Engineer: The site on this SprT-like family protein poses a mixed chemical problem: a binder must cover small and nonpolar helical side chains while accommodating the acidic groups beside them.

The target is: MTHLPLTPETVAAAYDYLVLTPPYSGWNLPDSEDVTFRVTKRRDVFARYIWDGGHTIEVSSASIGHTSTLIEKVGHELIHVHLRQTGMESKSSDPNVHNAAFRKLAAVVCRTHGWDLKAFY

The starting minibinder, which faces it with two helices, is: MSPEARHKAELYGLVVKGYDITMAEVEGMDPESPRAQYYASQAKRAKRRADSFLRMLEEAARAAQ

Predicted complex (target, then binder):
């Protein structure tokens, strides 16, 4: 089974790249030093966004096998960071529940970066 | 090249690309504006991370000799 040797530092690098690119670069996203990056071995989810008074982005080394996949999954979680900062984040903790605000931003992100919107969800 | 080294090299290249794009945009802005300062700060941090990855890759290559 192929897996990517992820560390919190490589996830932070993906974050640092993305925040320099549109549309993320216009969202005033927090410095990566103010975000918690974790790596798990979960096989049931690629990545999660967790809010408990601070931003946490968690990615699965067991599920992510390519750098491009890491970039896309971190890109998904950055929408949650933005929605949290703007007060539009869904109240559900289910990572598969995405409101209209999320769906609108996902379409912009996927068009800008050339990502498949269906796979993005 | 090991999968780890390949992955870090890919990330290094992406961060440098993002840094270059951002610095080109900042060049056209008022350098004292809050937006230009925000972009420059984020680009500088990203560049530092990219340089750290490059140093780790170079060290690993030397150690393999």
């Amino acid at each position: 089974m192929t897996h990517l040797p992820l560390t919190p530092e490589t996830v932070a690098a993906a974050y640092d790249y993305l925040v320099l690119t549109p549309p993320y670069s216009g969202w005033n996203l927090p410095d990566s030093e103010d975000v918690t990056f974790r790596v798990t071995k979960r096989r049931d989810v690629f990545a999660r966004y967790i809010w408990d008074g601070g931003h946490t982005i968690e990615v699965s080394s067991a599920s992510i096998g390519h750098t491009s996949t890491l970039i896309e999954k971190v890109g998904h979680e950055l929408i949650h960071v933005h929605l949290r900062q703007t007060g539009m984040e869904s109240k559900s903790s289910d990572p598969n529940v995405h409101n209209a605000a999320f769906r609108k931003l996902a379409a912009v992100v996927c068009r800008t970066h050339g990502w498949d919107l269906k796979a993005f969800y | 090249m090991s999968p780890e080294a390949r992955h870090k090299a890919e990330l290094y290249g992406l961060v440098v690309k993002g840094y270059d794009i951002t610095m080109a945009e900042v060049e056209g802005m008022d350098p004292e504006s809050p937006r230009a300062q925000y972009y420059a700060s984020q680009a500088k941090r990203a560049k530092r991370r990219a340089d750290s990855f490059l140093r780790m890759l170079e060290e690993a290559a030397r150690a393999a000799q």

Analyst: All structures and outcomes here are computed, not measured, with each effect judged by comparing predicted interfaces.

Engineer: What does R49F do in the binder's second helix?

Analyst: R49 lies against target A12 and A13 and forms a salt bridge with D16. The swap is predicted to destabilize the complex greatly. No reliable binding arrangement emerges, probably because a ring cannot replace the charge pairing.

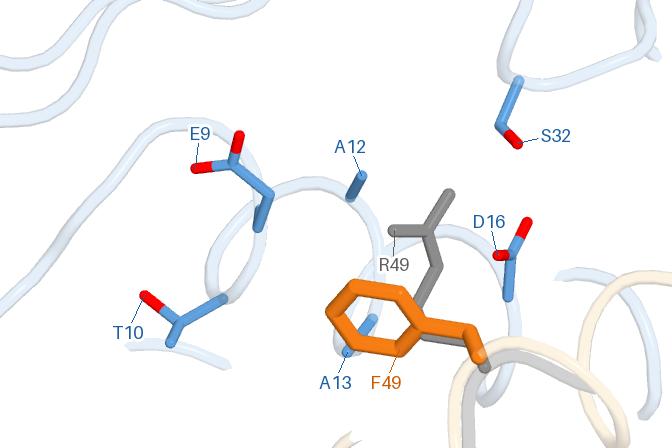
R49F, with the old side chain gray, the new one orange, and target residues including A12, A13 and D16 blue. The close-ups each come from a single predicted structure, whose polar contacts are dashed; the text follows the consensus of the predictions, so the two can differ.

Engineer: And F53N, one turn along?

Analyst: F53 touches target E9, T10 and A13. This mutant ranks far higher and becomes the current lead. N53 makes no steady contact, but binder L11 gains target A14 and L70, while binder T22, Y38 and Y39 lose some packing. The benefit may come from how this particular sequence settles onto the target.

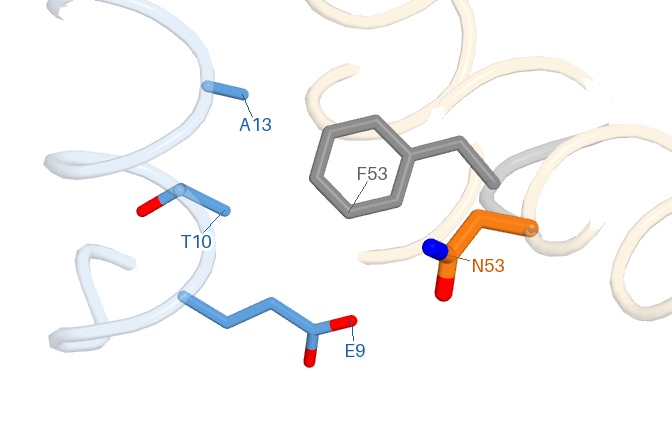
F53N beside target E9, T10 and A13.

Engineer: How about L11S in the first helix?

Analyst: L11 nestles among target T10, A14, T67 and L70. Serine underperforms badly in silico. The binder has no dependable placement, suggesting that a small polar group cannot fill this largely nonpolar space.

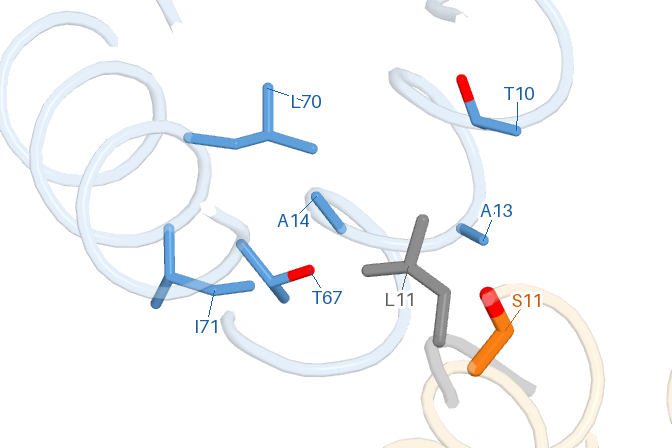
L11S laid onto the earlier design's pose, near target T10, A14, T67 and L70.

Engineer: What happens with E4D?

Analyst: E4, near the binder's amino terminus, rests on target loop residue P5. The ranking is essentially unchanged, so E4 stays. Aspartate still reaches P5, which may be why shortening matters little.

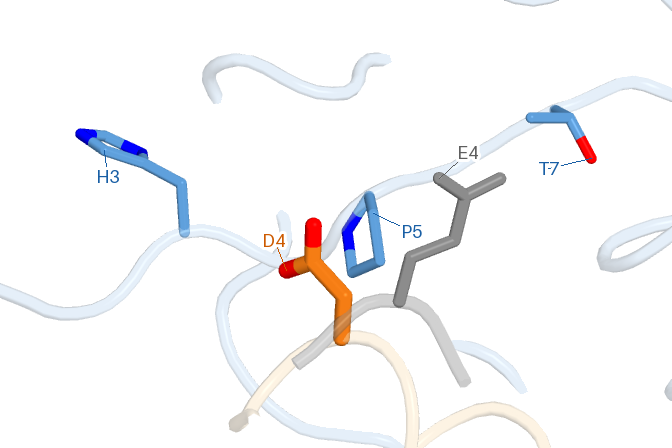
E4D with target H3, P5 and T7.

Engineer: What does L11Q give?

Analyst: It replaces the leucine contacting target T10, A14, T67 and L70, and the mutant is expected to be a much weaker binder. Its position on the target is uncertain. Glutamine is closer to leucine in size than serine is, so polarity is a likely problem.

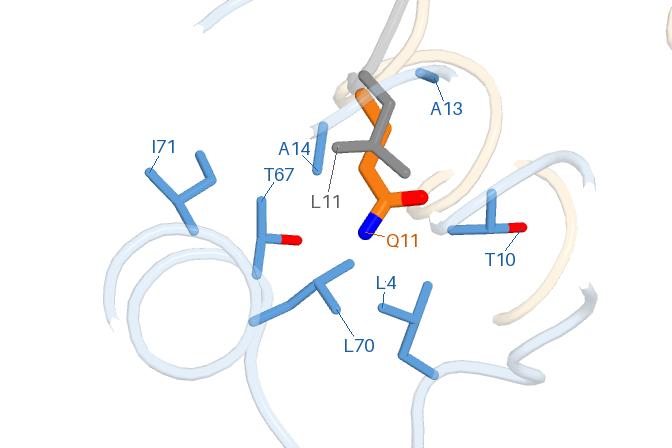
L11Q among target T10, A14, T67 and L70.

Engineer: And N53D?

Analyst: N53 has no consistent partner in the current lead. Aspartate ranks lower. It finds no partner either; binder H7 loses target P5 and T10, and binder T22 loses its hydrogen bond to the target L20 backbone, though binder Q42 gains V19 and L20. Repulsion from nearby target E9 is a possible cause.

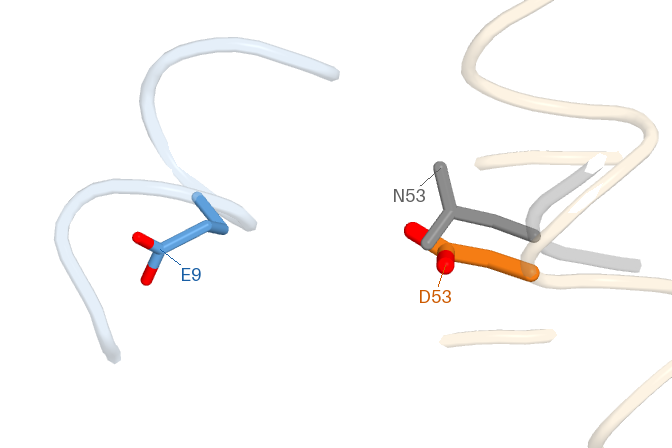
N53D near target E9.

Engineer: What about V15L in the first helix?

Analyst: V15 sits against target A13, D16 and Y17. Leucine is predicted to stabilize the complex and joins N53 in the current lead. It touches the same residues, while binder Y38 and Y39 regain target N28 and S25, and contacts shift around binder H7 and L11. Leucine's longer reach and greater helix preference may improve the fit.

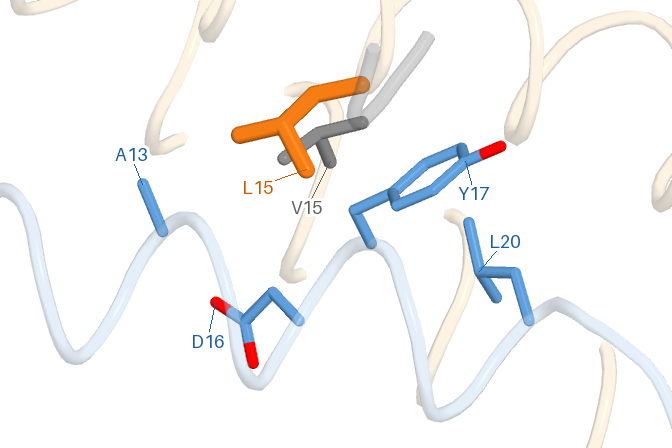
V15L against target A13, D16, Y17 and L20.

Engineer: How does L15F compare?

Analyst: L15 covers target A13, D16 and Y17, and with phenylalanine there the design ranks far lower. No convincing complex is predicted. The rigid ring is probably too bulky to lie against the target helix.

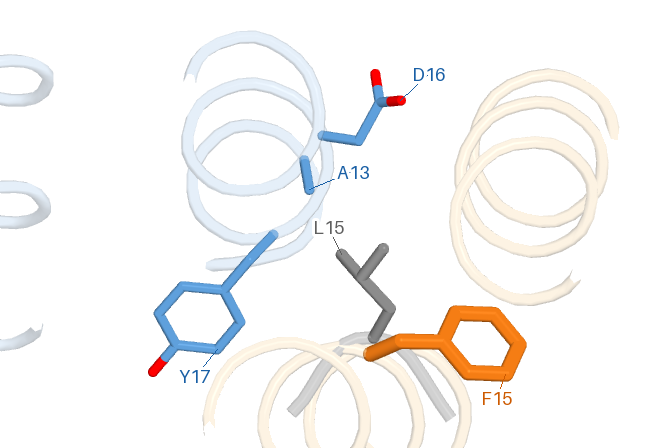
L15F facing target A13, D16 and Y17.

Engineer: What follows from A43T in the second helix?

Analyst: A43 only grazes target L20. The mutant underperforms by a wide margin in silico. Threonine also just brushes L20, and binder Q42 loses a hydrogen bond to target D31. The contacts hardly explain so large an effect; a branched side chain might disturb the binder's own helices.

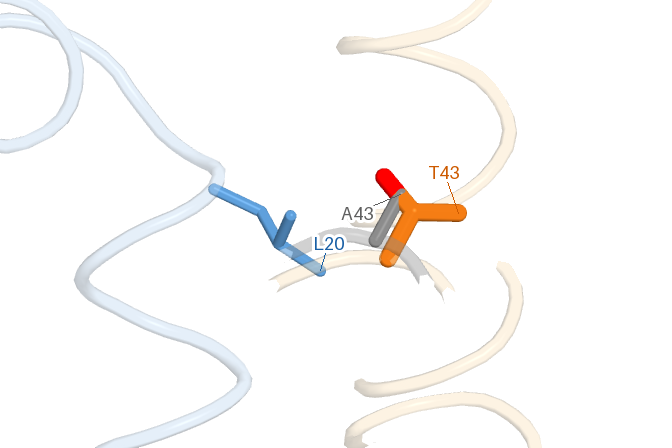
A43T near target L20.

Engineer: And L11F?

Analyst: L11 now meets target T10, A13, A14 and T67. Phenylalanine is predicted to destabilize the complex severely, leaving no trustworthy arrangement. Taken with serine and glutamine, this suggests the space selects for both nonpolar character and leucine's shape.

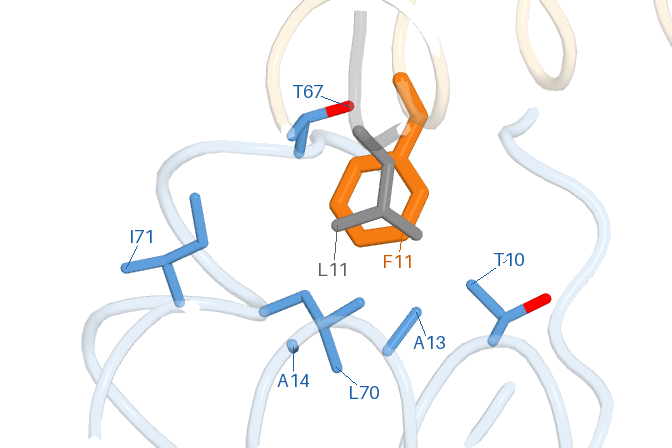
L11F among target T10, A13, A14 and T67.

Engineer: What does H7I do, a turn earlier?

Analyst: H7 touches target L4 and T67 and hydrogen-bonds to the latter. A much weaker binder is expected, and its placement is unresolved. Isoleucine branches next to the backbone, which may fit poorly here.

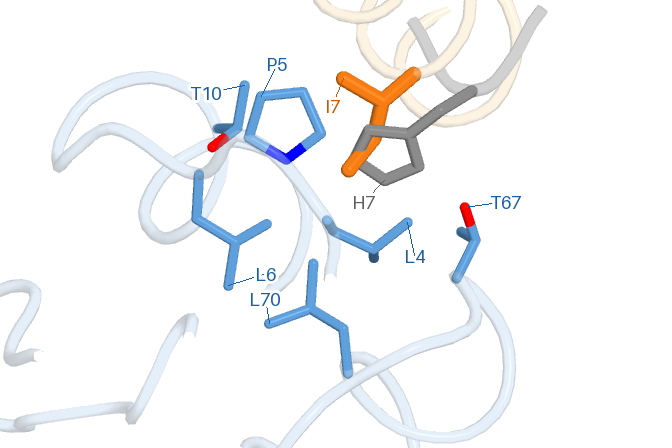
H7I with target L4, L6, T10 and T67.

Engineer: How does R49M fare?

Analyst: In the current lead, R49 lies along target E9, A12 and A13, pairs with the charges of E9 and D16, and hydrogen-bonds to S32. Methionine ranks far lower, with no reliable docking. Like phenylalanine it is uncharged, so nonpolar contact alone seems insufficient.

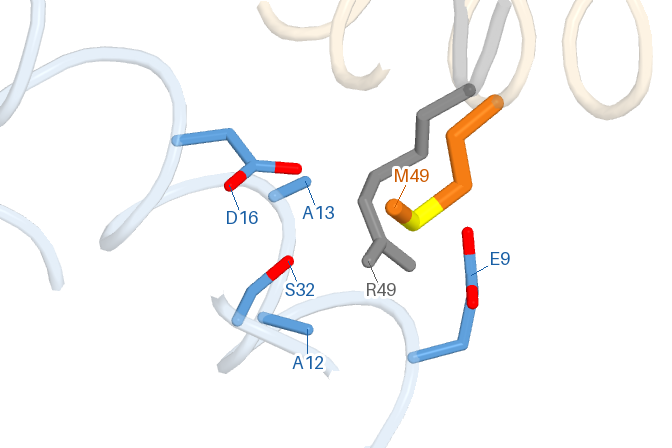
R49M laid onto the earlier design's pose, with target E9, A12, A13, D16 and S32.

Engineer: And H7M?

Analyst: This removes the histidine that contacts target L4 and hydrogen-bonds to T67. The mutant performs about equally in silico, and H7 stays. Methionine touches target L4, L6, T10 and T67, and binder L11 gains I71. The hydrogen bond appears replaceable by a flexible chain that fits where isoleucine may not.

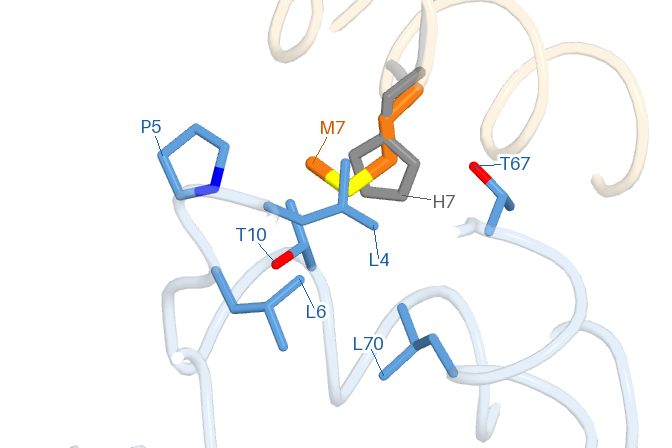
H7M beside target L4, L6, T10 and T67.

Engineer: What about N53F, restoring the starting residue?

Analyst: With L15 present, N53 touches and hydrogen-bonds to target E9. Phenylalanine outperforms it in silico and enters the current lead. The ring covers target T10 and A13; binder H7 gains L6 and T10, and binder L14 gains I71, while some other packing is lost. Asparagine ranks higher alongside V15, so the preference here apparently depends on position 15, perhaps because both side chains can meet target A13.

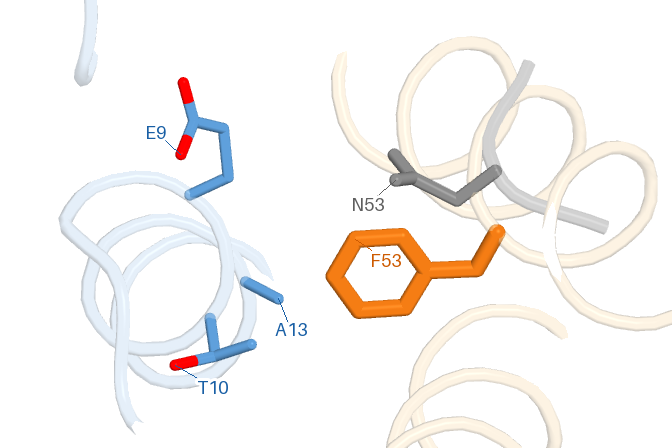
N53F beside target E9, T10 and A13.

Engineer: What does S41R bring to the second helix?

Analyst: S41 has no lasting target contact. Predicted stability is about the same, so serine is kept. Arginine forms a salt bridge with target D31, while binder R49 loses its hydrogen bond to target S32. Binder R45 already pairs with D31, so another charge may add little.

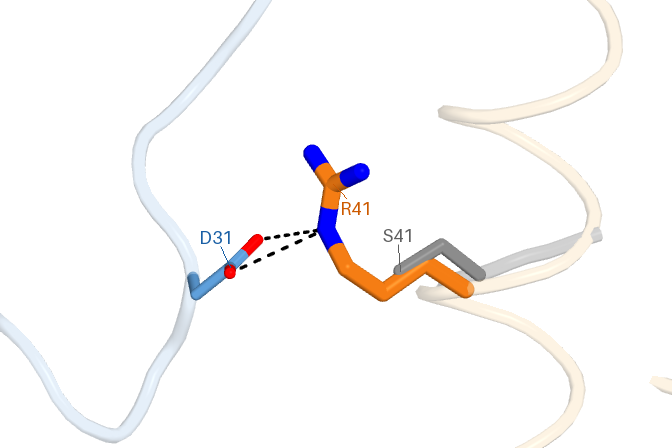
S41R near target D31.

Engineer: And L15W?

Analyst: L15 still rests on target A13, D16 and Y17. The tryptophan mutant is expected to be a far weaker binder. It cannot be placed with confidence, consistent with the crowding inferred for phenylalanine.

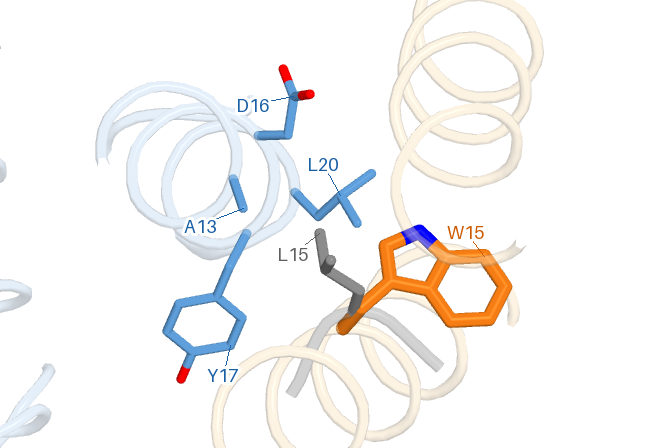
L15W facing target A13, D16, Y17 and L20.

Engineer: Which design ranks highest overall?

Analyst: The one with L15 and F53. It differs from the start only by V15L, yet ranks far higher.

Its sequence is: MSPEARHKAELYGLLVKGYDITMAEVEGMDPESPRAQYYASQAKRAKRRADSFLRMLEEAARAAQ

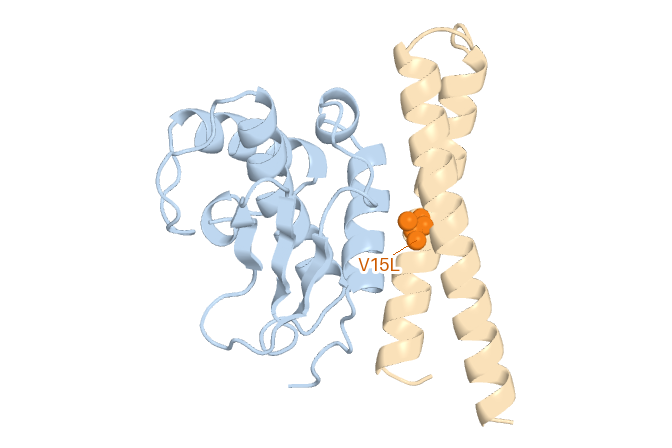
The whole final complex, with the target pale blue, the binder pale orange and the V15L side chain as orange spheres.

Engineer: So what does this target want from a binder?

Analyst: The predictions favor leucines at binder positions 11 and 15, against the target helix running through T10, A13 and Y17. They disfavor aromatic rings at either position and polar groups at 11. Position 7, by target L4 and T67, accepts histidine or methionine but not isoleucine.

On the binder's second helix, they favor arginine at 49, facing target D16, over nonpolar replacements, and alanine over threonine at 43. Binder Q42 and R45 engage the acidic loop around target D31, though no swap tests them. At 53, phenylalanine is preferred alongside L15 and asparagine alongside V15, where aspartate ranks below asparagine, so positions 15 and 53 are best chosen together.